Q: A phenylalanine on a helix is the landmark of this site on the target, a diguanylate cyclase from Gammaproteobacteria. The binder is a nanobody, numbered sequentially along its chain.

Target: MLDIDHFKKINDTYGHLEGDRVLKKLGQLLISQSEKTDLVSRFVGEEFLIFRPNTNRDDMLLFCKKLHVLMADIVIGTISLKGSIGVSFFSERMTFDDVFTQADSALYNAKELGRNRTEIYSNN

Starting binder: QVQLQESGGGLVQAGGSLRLSCAAAGRGFRLNLLGWFRQAPGKEREFVGTMIWDSGYTYYADSVKGRFIISRDNAKNTVYLQMNSLKPEDTAVYYCAALAADLSTGGFEQYWGQGTQVTVSS

Predicted starting complex, target first:
């Protein structure tokens, strides 16, 4: 689960047209970095869902680090794009809703811990 | 809103095969994931396998890998579970589940079918 940091400020400062361009560029970036086996979908507002079935914990963390670097290359006026990422790993005892809820909780923690970061759901 | 209907359950002998179907119906949604879960009597529900709708990529639980095959018919919004080399341990109620986006809100929701019974006799 990925959310754009301060997206309301981008819209308020540069207008909704520029905000829509940012969302399109981020979507294109996520697709460009995805494997054919991945699901990339826009969620509500400025949130994106990324499901990677063919991965492991270490490769997923490297992927998230790469996303943070590549997002900074998207520039709005003088501002580099930043995002917060929440990660949950699917287990066979979880439903789709369980893994989604855990990723959303991790995303909330990423925002609370200063944004522009990745947090993994853990036994908090 | 998505409505899921499973069919194809029944009684089969060990070593046999059975194919389940799950038809997705409704308006104003986009399917993202469609998958299968099962629950044996007195046990917790467990994951069987899933398909990413757009790509057709499949992922399976280790207990069924190599024996079960998920496929789809895009024209019918239908996913199938082909179950081969069935074992008595595969006896359960099989549920279809979907993660789908509501096109009016953009929100994602999980949807469940009512389940179909599969019984594997020895």
């Amino acid at each position: 689960m990925l959310d754009i940091d301060h997206f309301k400020k981008i819209n308020d400062t540069y207008g909704h047209l520029e905000g829509d361009r940012v969302l399109k560029k981020l979507g294109q970036l996520l697709i460009s970095q995805s494997e054919k086996t991945d699901l990339v979908s826009r969620f509500v507002g400025e949130e994106f869902l990324i499901f990677r079935p063919n991965t492991n914990r270490d490769d997923m963390l490297l992927f998230c680090k790469k996303l943070h670097v590549l997002m900074a290359d998207i520039v709005i006026g003088t501002i580099s794009l930043k995002g917060s990422i929440g990660v949950s790993f699917f287990s066979e005892r979880m439903t789709f809703d369980d893994v989604f809820t855990q990723a959303d909780s991790a995303l909330y923690n990423a925002k609370e811990l200063g944004r522009n970061r990745t947090e993994i759901y853990s036994n908090n | 809103q998505v409505q899921l209907q499973e069919s194809g359950g029944g009684l089969v002998q060990a070593g046999g095969s059975l194919r389940l179907s799950c038809a997705a119906a409704g308006r104003g949604f986009r399917l993202n994931l469609l998958g299968w879960f099962r629950q044996a009597p007195g046990k917790e529900r467990e994951f069987v396998g899933t398909m990413i709708w757009d790509s057709g990529y499949t992922y399976y639980a280790d207990s069924v890998k190599g024996r079960f095959i998920i496929s789809r018919d895009n024209a019918k919004n239908t996913v199938y579970l082909q179950m081969n080399s069935l074992k008595p341990e595969d006896t359960a109620v099989y549920y279809c589940a979907a993660l789908a986006a509501d096109l009016s809100t953009g929100g994602f929701e999980q949807y469940w079918g009512q389940g179909t019974q599969v019984t594997v006799s020895s």

What kind of evidence is there?

A: Every structure and binding effect here is computed, and none is measured. The starting design, which is the first reference, has no reliable predicted placement on the target.

Q: Classify the predicted effect of L33->K, in the binder's CDR1, as affinity-enhancing, affinity-reducing or neutral. L33 has no defined contacts.

A: Affinity-reducing, by prediction. The lysine adds a positive charge, but the binder remains unplaced, so contacts cannot explain the decline.

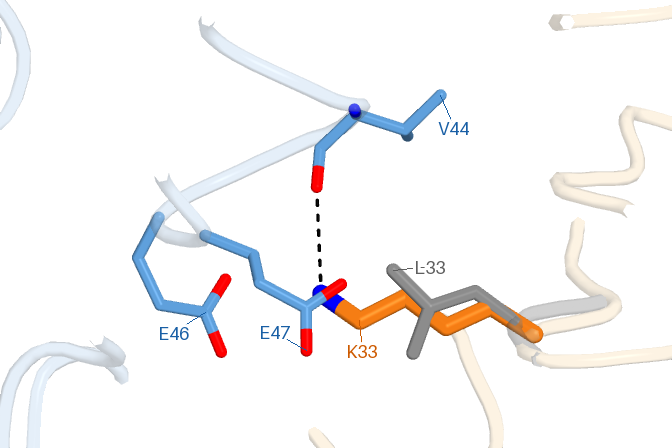
L33->K near target V44, E46 and E47, with the old binder overlaid on the new pose, the old side chain gray, the new one orange and target residues blue. Here and below, any dashes link polar atoms that lie close in one sampled model; some don't hold up in repeat predictions, and the text doesn't count them.

Q: Does L33->Q/S55->G/Y57->R, spanning CDR1 and CDR2, make the modelled association less stable? None of these residues has a known partner.

A: Yes, it is predicted to be less stable. The placement is still uncertain, and no single substitution can be blamed.

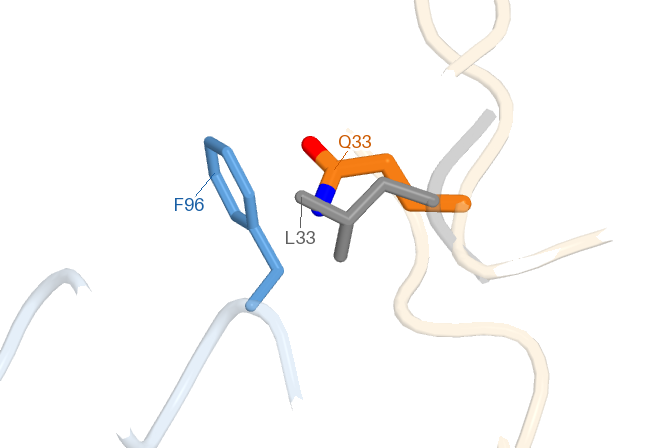
L33->Q near target F96, with the old binder overlaid on the new pose.

Q: Could T50->L/A97->Q/F108->A give a tighter predicted hold? Position 50 is in CDR2 and the others are in CDR3, all without established contacts.

A: Yes, a far tighter hold is predicted, and this variant becomes the reference. A credible pose appears, with L50 against target F51 and F96. Binder Q97 packs against F96 and hydrogen-bonds to its backbone and to target D97, while A108 pairs backbone to backbone with target R42 and V44. Leucine plausibly suits the aromatic patch, and alanine may let the backbones approach, but the credit is shared.

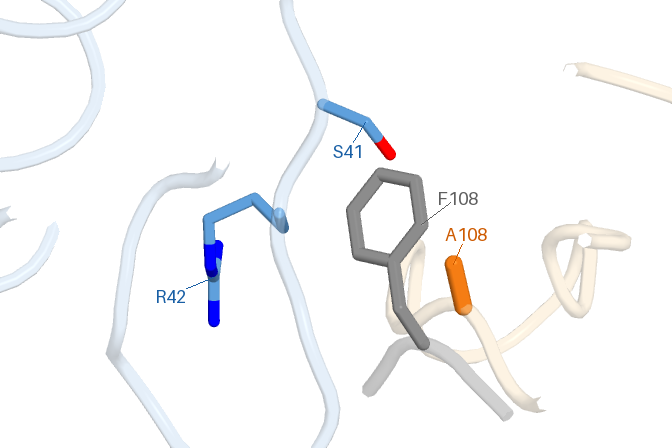
F108->A near target S41 and R42, with the old binder overlaid on the new pose.

Q: How is L33->E/G106->W/Q110->L expected to affect affinity? L33 rests on target F96. In CDR3, G106 grazes target R42, and Q110 lies against target D97 and F100, hydrogen-bonding to D97's side chain and backbone.

A: It is predicted to be strongly affinity-reducing, with no dependable pose left. A charge beside F96 or a bulky ring in place of glycine could be responsible, but this variant cannot separate the substitutions.

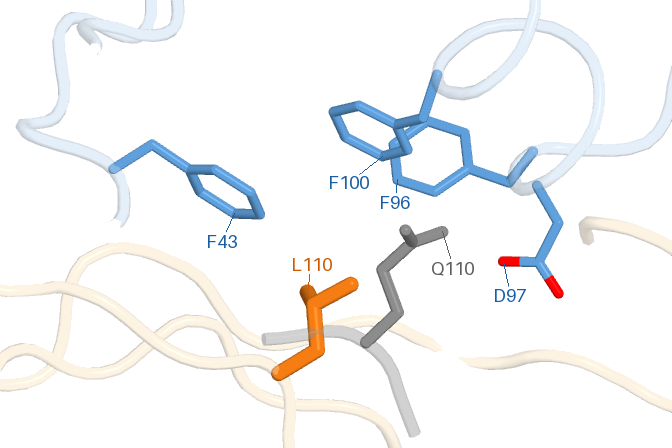
Q110->L with target F43, F96, D97 and F100.

Q: Does S55->E destabilize the modelled complex? The serine only brushes target K36 and T37.

A: Yes, predicted stability falls. The glutamate lies against K36 without forming a salt bridge, and binder Y57 loses its packing with target N54. The longer side chain may disturb how CDR2 sits.

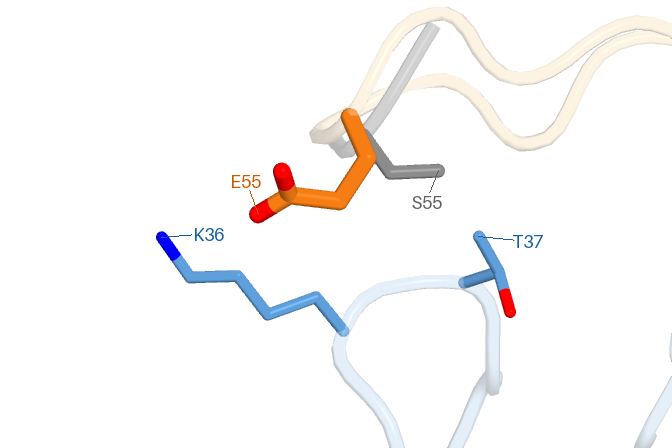
S55->E with target K36 and T37.

Q: Could Q110->L alone tighten the predicted hold? The glutamine hydrogen-bonds to target D97 and touches F100.

A: Yes, the predicted hold is far tighter, and this is the new reference. L110 gives up the hydrogen bonds but packs against target F96 as well as D97 and F100. Covering these rings with a branched hydrocarbon appears to be worth more than the polar contacts. The earlier loss with this leucine therefore probably comes from L33->E, G106->W or both.

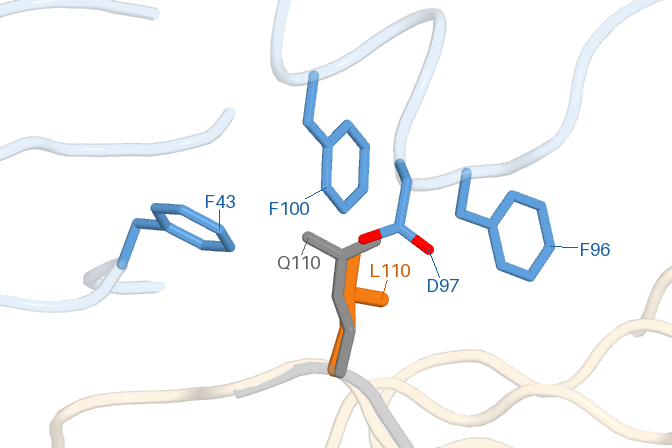
Q110->L with target F43, F96, D97 and F100.

Q: Classify the predicted effect of L50->T/Q97->A/E109->S. L50 contacts target F51 and F96, Q97 engages target F96 and D97, and E109 in CDR3 leans on target V44.

A: Strongly affinity-reducing in the prediction, and the binder no longer settles into a clear position. Two substitutions restore starting residues, and all three shorten side chains. L110 and A108 seem unable to sustain the interface without that support.

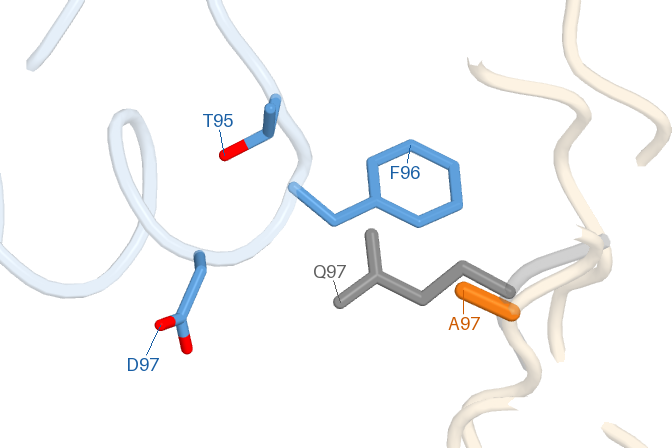
Q97->A with target T95, F96 and D97.

Q: Is the modelled association less stable with L33->V/L50->D/L99->I? These leucines all meet target phenylalanines: L33 meets F96, L50 meets F51 and F96, and L99 in CDR3 meets F43 and F100.

A: Yes, it is predicted to be much less stable, with no trustworthy pose. Burying an aspartate against aromatic rings is the likeliest cost, though the two changes in hydrophobic shape may contribute.

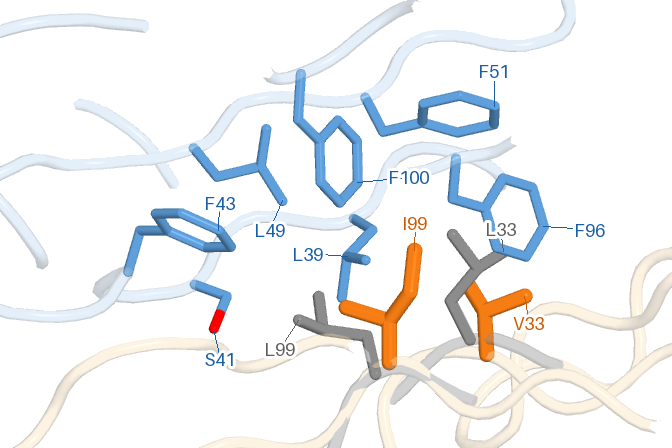
L99->I and L33->V near target F43, F51, F96 and F100, with the variant overlaid on the earlier design's pose.

Q: Could Y57->R strengthen the predicted hold? The tyrosine lies across target T37, P53 and N54 and hydrogen-bonds to N54.

A: No, a looser hold is predicted. Arginine keeps only the contact with T37. A flat ring with a hydroxyl probably matches the proline and asparagine better than a flexible, charged chain does.

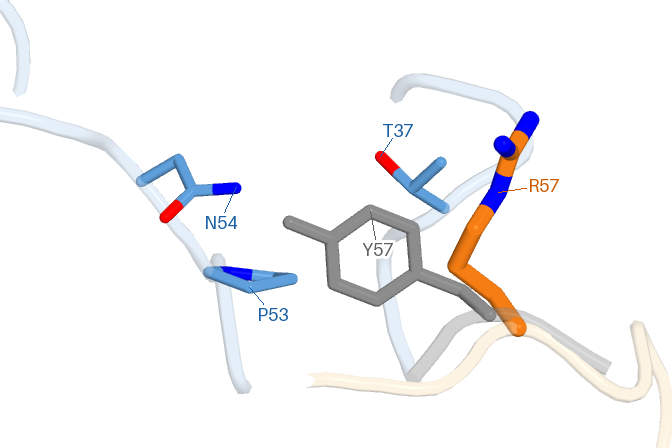
Y57->R with target T37, P53 and N54.

Q: Where does N32->I/S55->D/G106->N fall in predicted affinity? N32 in CDR1 touches target L39 and hydrogen-bonds to target S41. S55 just reaches target K36 and T37, and G106 just reaches R42.

A: It is predicted to be strongly affinity-reducing. I32 retains L39 but cannot make the bond to S41, while D55 and N106 remain marginal. That lost bond may matter, although the contacts hardly account for so large a drop.

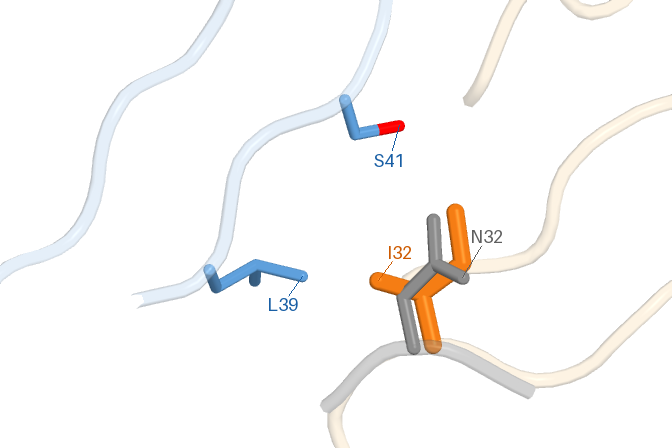
N32->I with target L39 and S41.

Q: Does N32->L/A108->L/L110->Q lower the computed stability? On the target, N32 engages L39 and S41, A108 pairs with the backbone of R42 and V44, and L110 covers F96, D97 and F100.

A: Yes, computed stability falls sharply. L32 touches L39 and S41 without a hydrogen bond, L108 trades backbone pairing for packing against target F43 and L49, and Q110 keeps only D97, bonding to its backbone. Binder L33 gains target L39 and G106 gains a backbone bond to V44, but L99 loses F43 and E109 loses V44. CDR3 appears to shift, and undoing the favorable leucine at 110 probably adds to the cost.

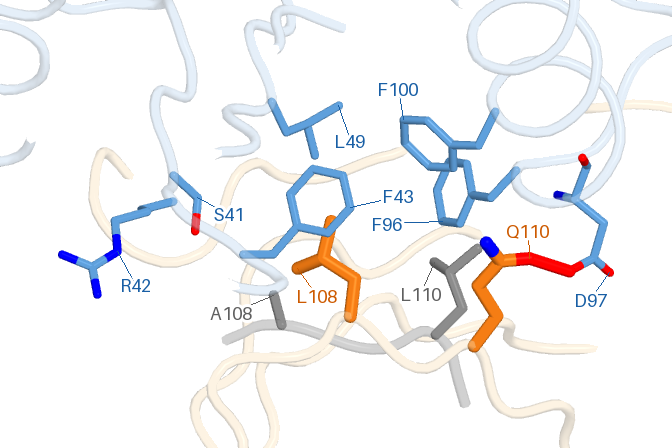
L110->Q and A108->L with target R42, F43, L49, F96, D97 and F100.

Q: Might S55->I give a firmer predicted grip? The serine sits at the fringe of target K36 and T37.

A: No, the predicted grip loosens. Isoleucine packs against T37, so the contacts offer no clear explanation. Neither larger residue tried alone here improves on serine.

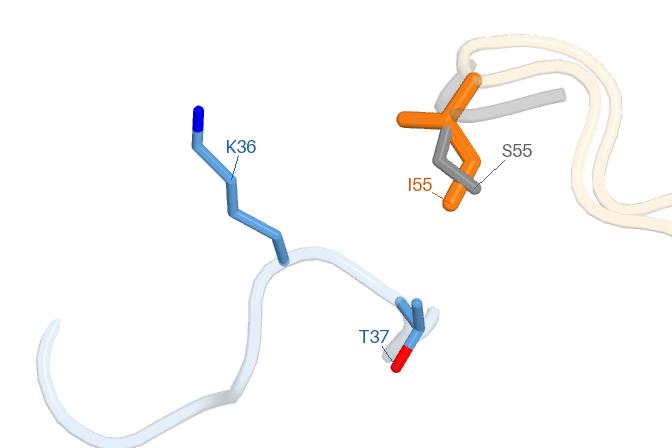
S55->I with target K36 and T37.

Q: Classify the predicted effect of A108->F, which restores the starting residue. The alanine's backbone bonds to target R42 and V44.

A: Affinity-reducing, as modelled. The ring contacts target S41, R42 and F43, but the backbone pairing goes. Binder L99 also loses F43, and E109 loses V44. The bulk probably holds CDR3 away from this target loop.

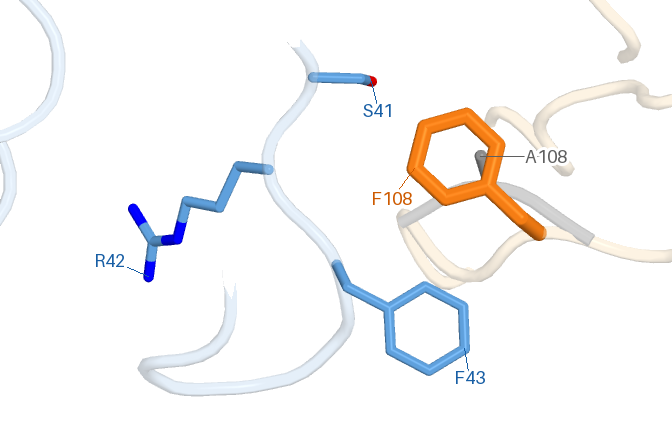
A108->F with target S41, R42 and F43.

Q: Does A108->Q, a polar replacement for the same backbone-paired alanine, make the modelled association less stable?

A: Yes, it is predicted to be less stable. Glutamine hydrogen-bonds to target S41 and the R42 backbone and packs against F43. However, the backbone pairing is gone, binder N32 loses its bond to S41, and L99 and E109 again lose F43 and V44. Since aromatic and polar replacements both cost these CDR3 contacts, size looks like the problem.

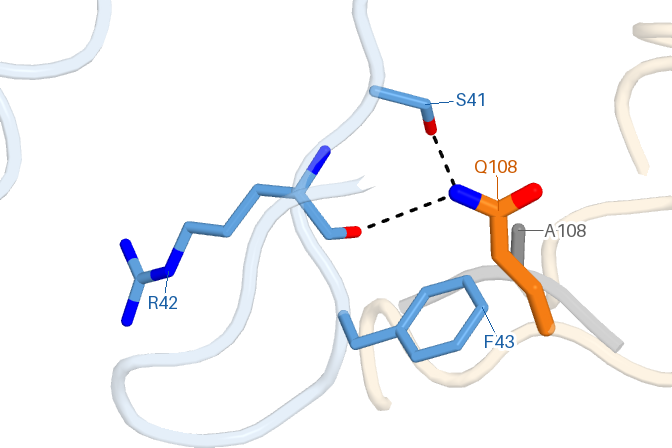
A108->Q with target S41, R42 and F43.

Q: Could binder Q97->T tighten the predicted hold? The glutamine packs against target F96 and hydrogen-bonds to its backbone and to target D97.

A: No, the hold is predicted to loosen. Threonine still touches F96 but makes neither bond. It is polar too, but probably too short to reach those partners.

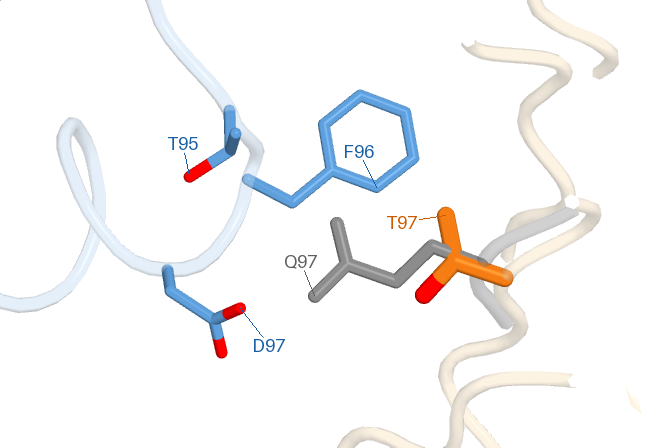
Q97->T with target T95, F96 and D97.

Q: What is the predicted effect on affinity of N32->M/L34->W/A108->D? N32 contacts target L39 and bonds to S41, L34 in CDR1 skims target F96, and A108 pairs with target R42 and V44.

A: Strongly affinity-reducing, by prediction. M32 touches L39 and S41 without a hydrogen bond, and W34 still only skims F96. D108 bonds to S41 and contacts target F43, but the backbone pairing and E109's contact with V44 disappear. This fits a need for a small residue at 108, though the other substitutions may share the blame.

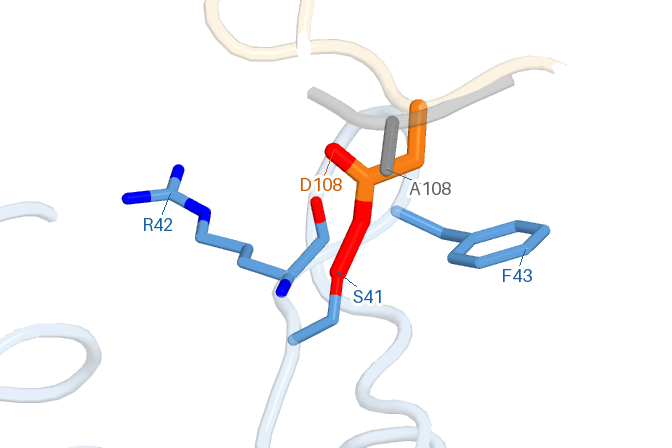
A108->D with target S41, R42 and F43.

Q: Does Y57->S/E109->Q/L110->M reduce the modelled stability? On the target, Y57 covers T37, P53 and N54, E109 touches V44, and L110 meets F96, D97 and F100.

A: Yes, modelled stability drops greatly. S57 and Q109 scarcely reach T37 and V44, and M110 keeps the phenylalanines but loses D97. Binder Y59 takes over P53 and N54, including a hydrogen bond to N54, but this apparently cannot offset thinner packing in several places.

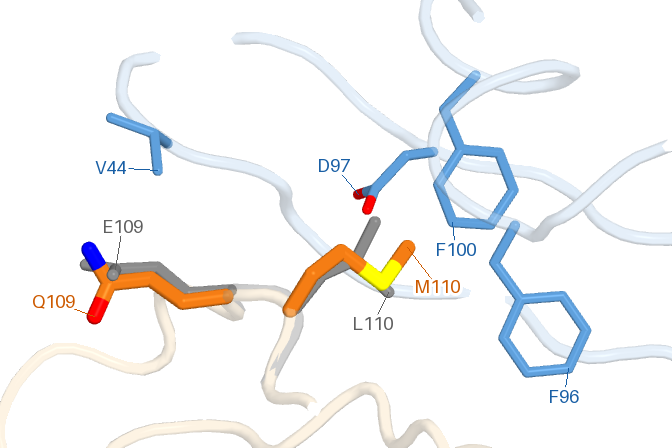
L110->M and E109->Q with target V44, F96, D97 and F100.

Q: Could G35->D/L50->R/L110->H give a tighter predicted hold? G35 in CDR1 grazes target F96, L50 lies against F51 and F96, and L110 covers F96, D97 and F100.

A: No, a far looser hold is predicted, and the pose becomes unreliable. All three put charged or polar groups around F96, where shedding their water is probably costly.

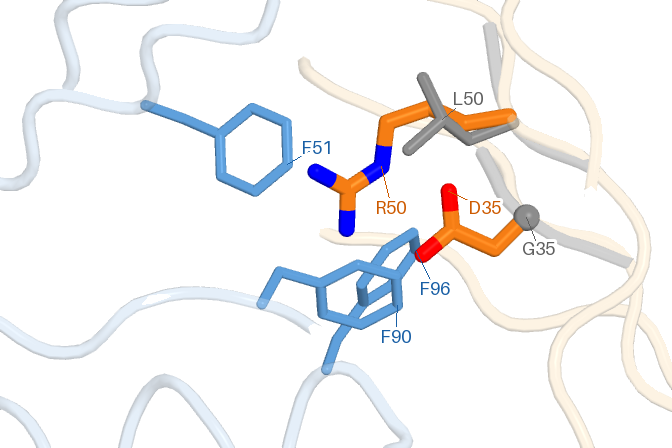
L50->R and G35->D near target F51, F90 and F96, with the variant overlaid on the earlier design's pose.

Q: Which design comes out best overall?

A: The one carrying T50->L/A97->Q/F108->A/Q110->L. It is predicted to bind far better than the start, with moderate confidence in the modelled interface.

Final binder: QVQLQESGGGLVQAGGSLRLSCAAAGRGFRLNLLGWFRQAPGKEREFVGLMIWDSGYTYYADSVKGRFIISRDNAKNTVYLQMNSLKPEDTAVYYCQALAADLSTGGAELYWGQGTQVTVSS

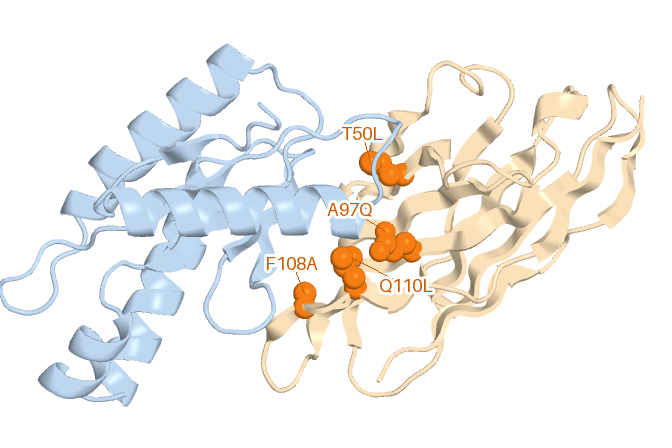
The whole final complex, with the target pale blue, the binder pale orange and side chains that differ from the start as orange spheres.

Q: What does this target want from a binder?

A: The predictions favor hydrophobic cover for target F96 and the nearby F43, F51 and F100, supplied by binder leucines 33, 50, 99 and 110 and by I52. Of these, only L110 has its benefit shown in isolation.

Around that core, they favor a glutamine at binder position 97, long enough to bond to the F96 backbone and target D97, and a small alanine at 108 that allows backbone pairing with target R42 and V44. Binder Y57 suits target P53 and N54, and serine is preferred at 55. With less direct evidence, binder N32 suits target S41 and E109 suits V44. The framework contributes too, though untested: binder F37 and W112 meet target T95, and F47 meets target F90 and E92.

The predictions argue against charges around F96, larger side chains at 55 or 108, and shortening Q97. New contacts that displace the backbone pairing do not appear to repay its loss.